# Fitting a minibinder around a phenylalanine on a RES domain

A phenylalanine on a target helix sits at the middle of this site, flanked by leucine and valine side chains and bordered by loops rich in acidic residues. The target is a RES domain-containing protein from Betaproteobacteria, and the binder has 65 residues. All structures and changes in binding described here are computed, not measured.

Target sequence: MRSWRIAIEDAALDRSCEGARKSGGHWHQEGCAALYAATTVELAVLETFVHTEGDDPSLVLVAIDLPDDPGLGVDMPAHCLPNGWDDLEDAGSAASFGTNFLKDCKHLYMRVPSVIVREGVNLVINPEHPAYEQVKFSILRSFSFDPRMFDRPSR

Starting binder: SRLKIRMVREMAEVVREVDPDNPELVAAALAVFSRYVPEMRRNGASDESIERTRRRFIELIRLLR

The two are predicted to dock like this:
């Protein structure tokens, strides 16, 4: 199964997720490693738009290829999630939920609704799971918010 | 940025409610962007930054169609 990230070129192939461990995120608490990916390129672009300010650094489109074993993933649709999972002001319930998923380490990834577009699906991938060694990172091309963003070669 | 997330959420509502073939879809989505411009200015955004964000927002509308 292929998923997508848009990342800063210098860190695009970094599998350690130490940045996420230091900062925490919507689905994990500080101290826990997590890898976030979108199930579509369009969703990855949306995620990048909301998190990017000012002039962008050199960005690249990264493919994240997961093993095709369906037993490695678990679905977490909105009705399975704690109240307030999509709260922008207080992500505490979502972060605790995702931290428990990562620490239980039963599955390589969970499918969660996008906080940005609820019909969209993101992956929270556990870099501590034994199957993580089968996850592959590939830089496909440079990325830019240009009117021809999918057709233009990048710098 | 929580402002940009709110803006994209509202854009997604417009795209969901309006026929994708409707010629007014882009104008309706840009009306959402225009309502956030005063808050962007209050947060210190320059005219250049606002226009860059507008161009990127238009590309997002194309992706969502």

The binder's helices 1 and 3 meet the target around that residue, Phe49. Each trial mutates the binder and is compared with the parent, the best design so far.

## Trial 1

On binder helix 1, Lys4 hydrogen-bonds to the backbone of target Phe49 and Thr52, and Ile5 rests on target Val50, Leu88 and Ile116. On helix 3, Leu63 meets target Glu42, Val45 and Phe150. What does K4L/I5R/L63R do?

It is disfavored by the calculation. Arg5 adds a hydrogen bond to target His51, but Leu4 cannot make lysine's side-chain bonds, and Arg63 moves to target Phe143 and Ser144. The losses probably outweigh the gains.

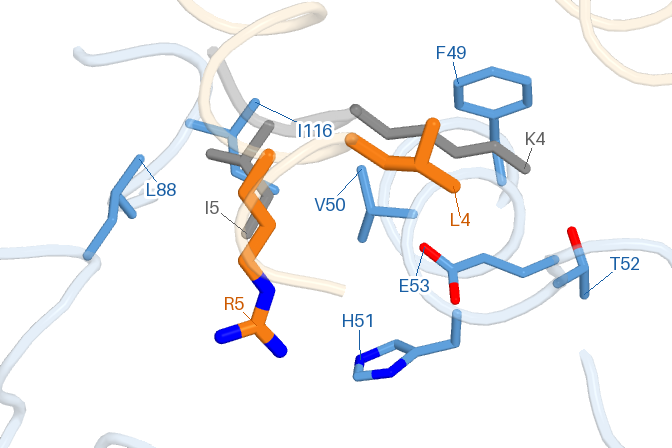
I5R and K4L near target Phe49, Val50 and His51, with old side chains gray, new ones orange and target residues blue. Each close-up shows one of several predicted models, with close polar atoms joined by dashes; some don't hold up in repeat predictions, and the text doesn't count them.

## Trial 2

Binder Val8 sits against target Phe49, Val50 and Ile116, while Arg56 lies on target Phe49 and Phe145 and forms a salt bridge with target Asp56. How does V8L/R56S fare?

The calculation strongly disfavors it and finds no reliable binding mode. Leucine may crowd a snug spot, or serine may be too short to cover the aromatic rings.

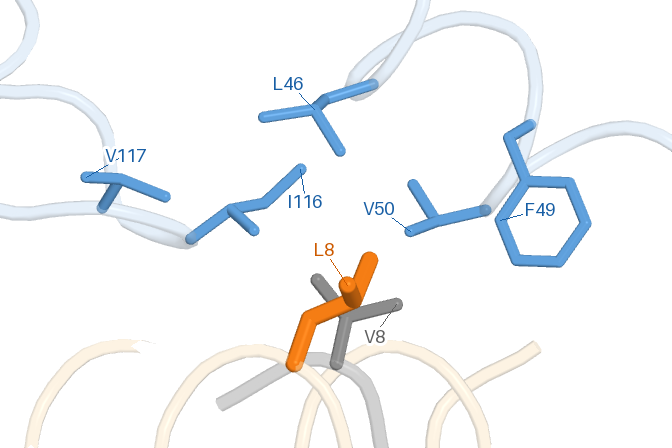
V8L among target Phe49, Val50 and Ile116.

## Trial 3

Near Arg56 and its salt bridge, binder Leu60 contacts target Leu46 and Phe49. What follows from R56Q/L60V?

The calculation rates it level with the parent, which stays. Val60 keeps both partners, and Gln56 touches target Phe49 and Met149, though binder Met7 and Thr53 slip off Phe49. The salt bridge appears dispensable.

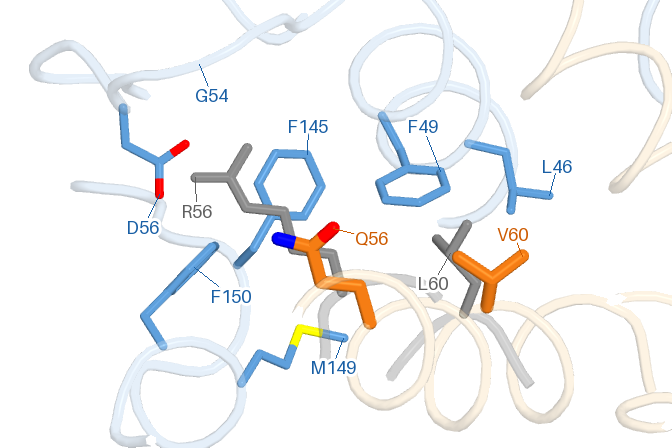
R56Q and L60V beside target Leu46, Phe49 and Met149.

## Trial 4

Binder Arg2 touches target Leu88 and pairs with Glu89, Met7 leans on target Phe49, and Glu59 lies along target Asp146, Pro147 and Met149. What about R2A/M7S/E59L?

This set is heavily disfavored, with no dependable placement on the target. Serine would cover less of Phe49, but the three effects cannot be separated.

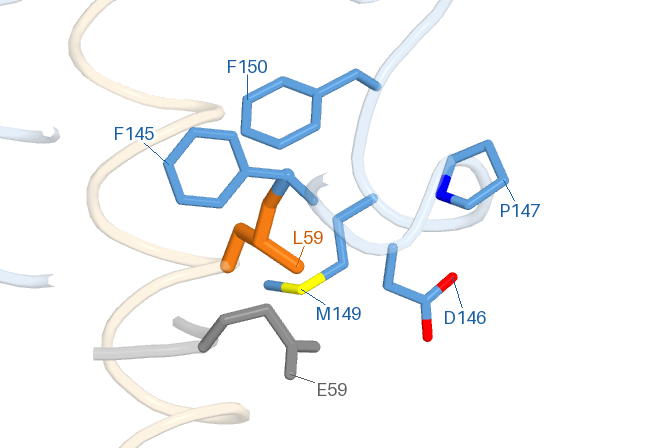
E59L next to target Asp146, Pro147 and Met149.

## Trial 5

Binder Ser1 hydrogen-bonds to target Glu53 and, backbone to backbone, to Val50. Leu60 sits on target Leu46 and Phe49. How does S1L/L60Q compare?

The calculation disfavors it by a wide margin, and the complex is uncertain. A polar amide at position 60 plausibly suits its oily surroundings poorly, although the serine hydroxyl is gone too.

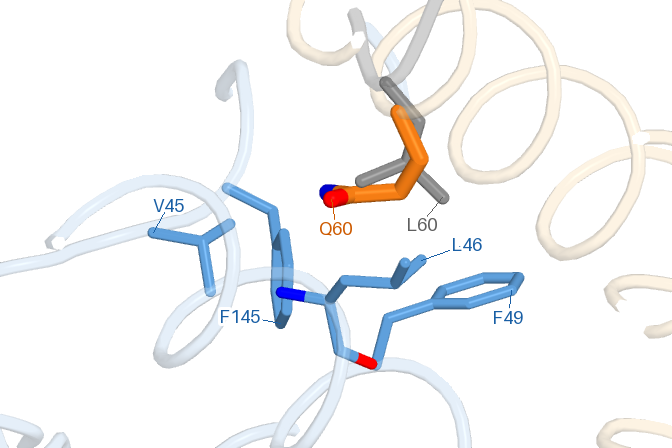
L60Q facing target Leu46 and Phe49.

## Trial 6

Binder Arg9 reaches across target Leu88 and Ile116 to hydrogen-bond with the backbone of Asp86 and Val115. Leu64, ending helix 3, touches target Leu46. What does R9T/L64M bring?

It is sharply disfavored, and no convincing pose emerges. Threonine is probably too short to reach those backbone groups, though methionine's part is unknown.

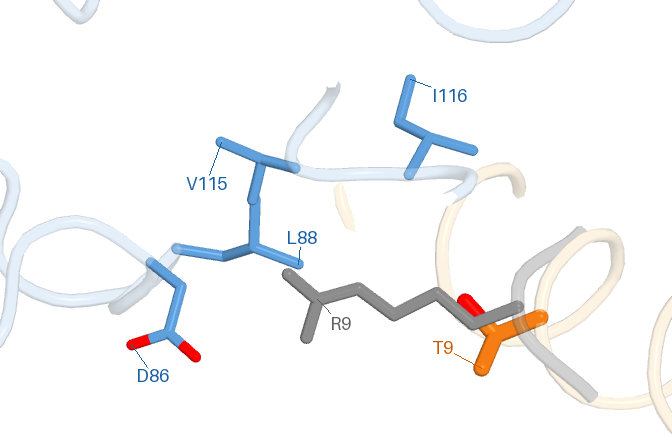
R9T near target Asp86, Leu88 and Val115.

## Trial 7

Binder Val8 lies among target Phe49, Val50 and Ile116, and Leu63 against target Glu42, Val45 and Phe150. What is the effect of V8K/L63I?

The calculation strongly disfavors the pair and cannot place the binder with confidence. Burying lysine's charge is a likely cost, and isoleucine's branching may add another.

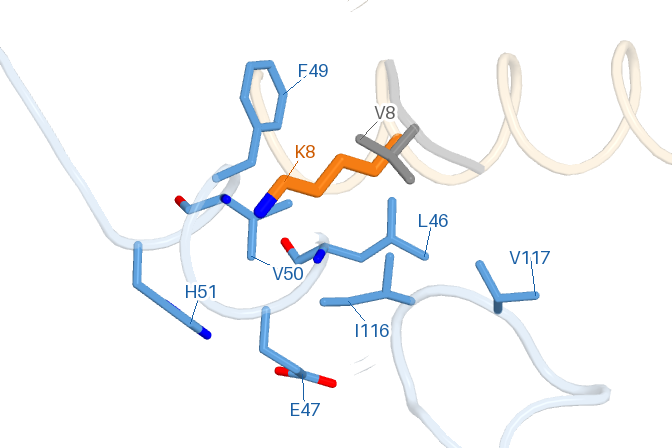
V8K, laid onto the parent's pose, among target Phe49, Val50 and Ile116.

## Trial 8

Binder Arg2 forms a salt bridge with target Glu89, and Leu63 lies beside target Val45. Where does R2A/L63M land?

It is favored by the calculation and becomes the parent. Ala2 only grazes target Leu88 and Glu89, while Met63 keeps Glu42 and Val45 and trades Phe150 for Leu46. Flexible methionine may fit this helix better, though neither mutation is tested alone. The result also suggests that R2A does not by itself explain trial 4.

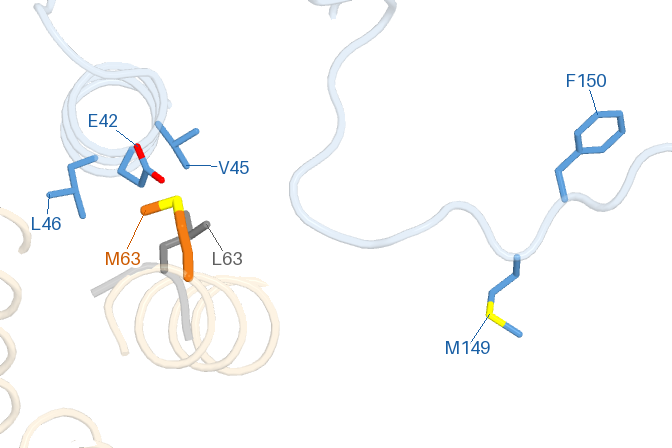
L63M against target Glu42, Val45 and Leu46.

## Trial 9

Binder Ala2 now skims target Leu88 and Glu89, while Val8 and Leu60 both press on target Phe49. How does A2Y/V8A/L60M turn out?

The calculation heavily disfavors it, leaving the pose unresolved. Alanine could leave a gap at position 8, but the bulky tyrosine or the longer methionine could also contribute.

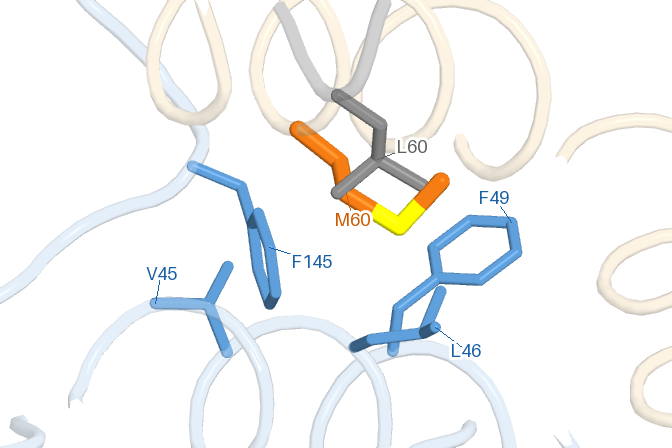
L60M beside target Leu46 and Phe49.

## Trial 10

Binder Arg9 bonds to the backbone of target Asp86 and Val115, and Arg55 has no lasting contact. In this parent, Arg56 covers target Phe49 and Phe145 and bonds to the Gly54 backbone. What comes of R9V/R55Y/R56L?

It is greatly disfavored, with no trustworthy complex. Neither valine nor leucine can replace arginine's side-chain hydrogen bonds, which may account for some of the drop.

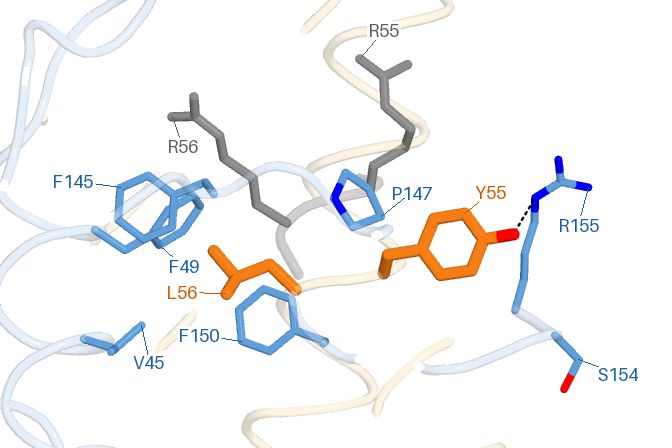
R56L and R55Y near target Phe49, Phe145 and Pro147.

## Trial 11

Binder Ser1 makes a backbone bond to target Val50, and Val8 and Leu60 flank target Phe49. What happens with S1A/V8A/L60A?

The calculation strongly disfavors it and settles on no clear arrangement. Alanine can still make the backbone bond, so lost hydrophobic packing at positions 8 and 60 is the likelier cause.

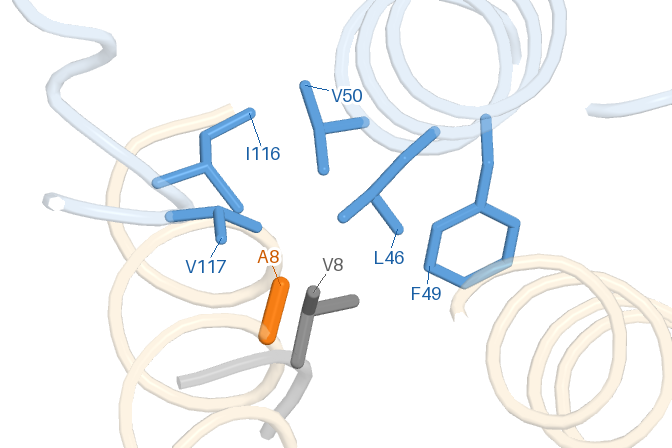
V8A opposite target Phe49, Val50 and Ile116.

## Trial 12

On helix 3, binder Arg52 hydrogen-bonds to the backbone of target Gly54, and Phe57 touches target Phe49. How is R52F/F57L judged?

It is disfavored by a large margin, and the binder shifts. Phe52 turns to target Arg148 and Met149. Leu57 still meets Phe49, but binder Arg56 and Leu60 lose it. New polar contacts on helix 1 apparently cannot repay that central packing.

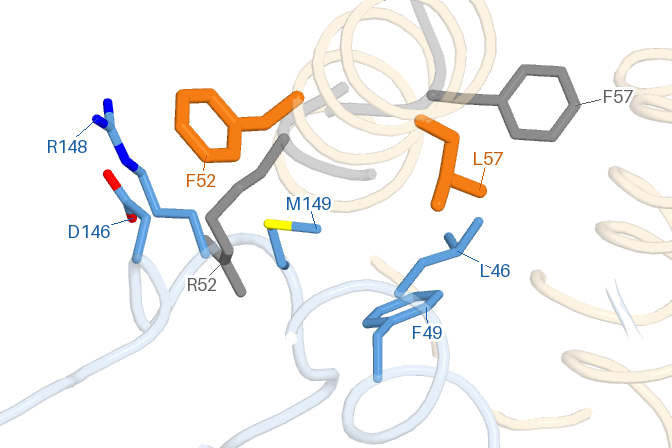
R52F and F57L near target Phe49, Arg148 and Met149, with the parent laid onto the variant's pose.

## Trial 13

Binder Thr53 and Arg56 both contact target Phe49, and Arg56 also reaches Phe145 and Gly54. What does T53I/R56W produce?

The calculation sharply disfavors it, and again the pose moves. Ile53 adds target Met149, and Trp56 spreads over target Val45, Leu46 and Phe49. Binder Leu60 loses Phe49, and Met63 loses Glu42 and Val45, so the large ring seems to displace its neighbors.

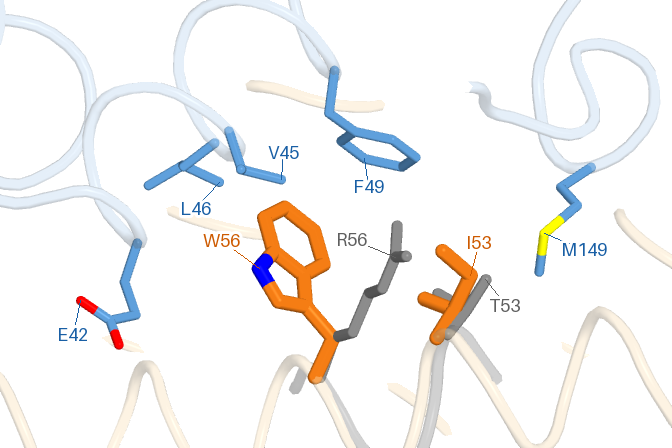
R56W and T53I near target Val45, Leu46 and Phe49, with the parent laid onto the variant's pose.

## Trial 14

Binder Arg9 bonds to the backbone of target Asp86 and Val115, and Arg56 to that of Gly54. What should we expect from R9S/R56W?

It is heavily disfavored, without a credible pose. Both mutations are suspect, since every variant with a shorter residue 9 or with Trp56 fares badly.

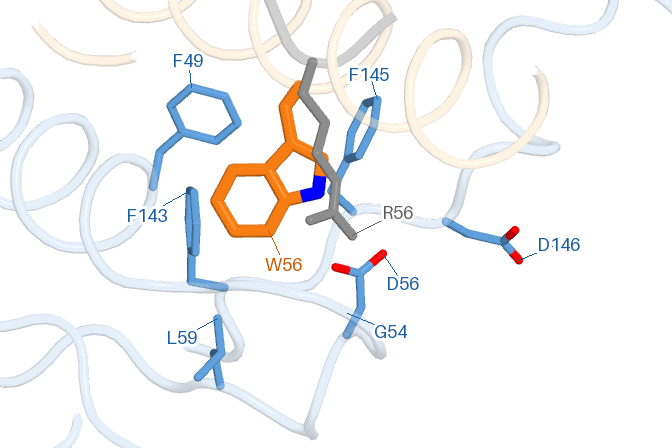
R56W near target Phe49, Gly54 and Phe145.

## Trial 15

Binder Ala12 brushes target Val117, Arg56 lies on target Phe49 and Phe145, and Glu59 hardly reaches target Asp146. How does A12L/R56E/E59Q do?

The calculation favors it, making it the new parent. Leu12 lightly touches target Ile116 and Val117, Glu56 keeps both phenylalanines, and Gln59 settles on target Pro147. Binder Arg9 loses its bond to Asp86. Removing a negative charge near Asp146 may help, but Glu56 adds one, and the contacts do not clearly explain the gain.

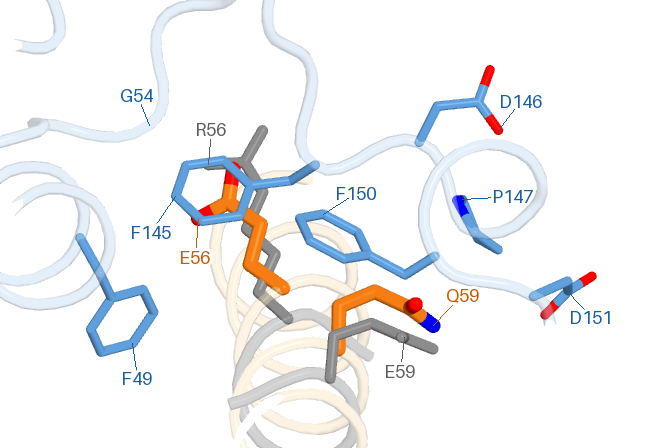
R56E and E59Q beside target Phe49, Phe145 and Pro147.

## Trial 16

Binder Ile5 contacts target Val50, Leu88 and Ile116, while the terminal Arg65 has no steady partner. What is the result of I5T/R65A?

The calculation finds little difference, and the parent is kept. Thr5 lets go of Val50 but retains Leu88 and Ile116, perhaps because it branches like isoleucine. Ala65 stays out of the interface.

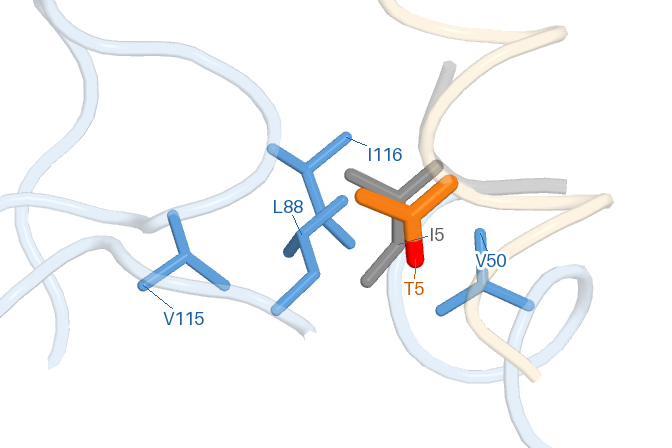
I5T near target Val50, Leu88 and Ile116.

## The resulting design

The best design comes from trial 15 and carries R2A/A12L/R56E/E59Q/L63M. It is strongly favored over the start, and its interface is predicted with confidence.

Final binder: SALKIRMVREMLEVVREVDPDNPELVAAALAVFSRYVPEMRRNGASDESIERTRREFIQLIRMLR

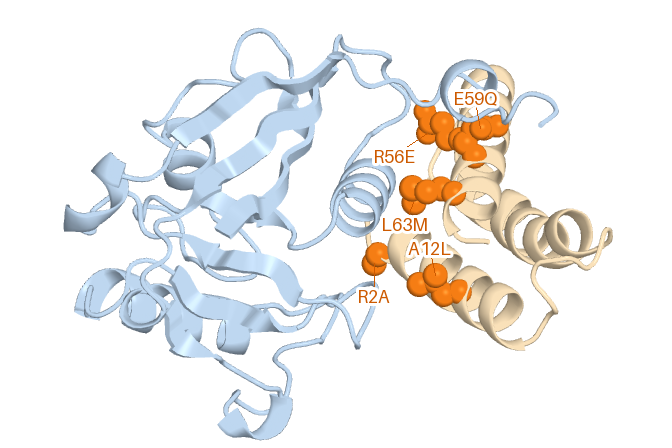
The final complex, with the target pale blue, the binder pale orange and side chains that differ from the start as orange spheres.

## What the target wants

Because the mutations come in groups, these preferences are inferences. The predictions favor close packing around target Phe49 by binder Met7, Val8, Thr53, Phe57 and Leu60. Position 8 appears to need valine's size, as every variant with leucine, lysine or alanine there is strongly disfavored. Position 60 suits a branched hydrophobic residue, leucine or valine. Met63 and Leu64 extend the packing over target Leu46, while Ile5, replaceable by threonine, covers target Leu88 and Ile116.

Around this core, the predictions favor long polar side chains. Binder Lys4, Arg9 and Arg52 hydrogen-bond to the target backbone, Arg16 pairs with target Glu119, and Gln59 rests on target Pro147. Position 56 accepts arginine, glutamine or glutamate, so a flexible chain lying on Phe49 seems to matter more than its charge, and the salt bridge at position 2 can be spared.

The changes to avoid, by these predictions, are shortening Arg9, putting tryptophan at position 56, placing polar groups at positions 8 or 60, and gaining contacts at the edge at the expense of packing on target Phe49.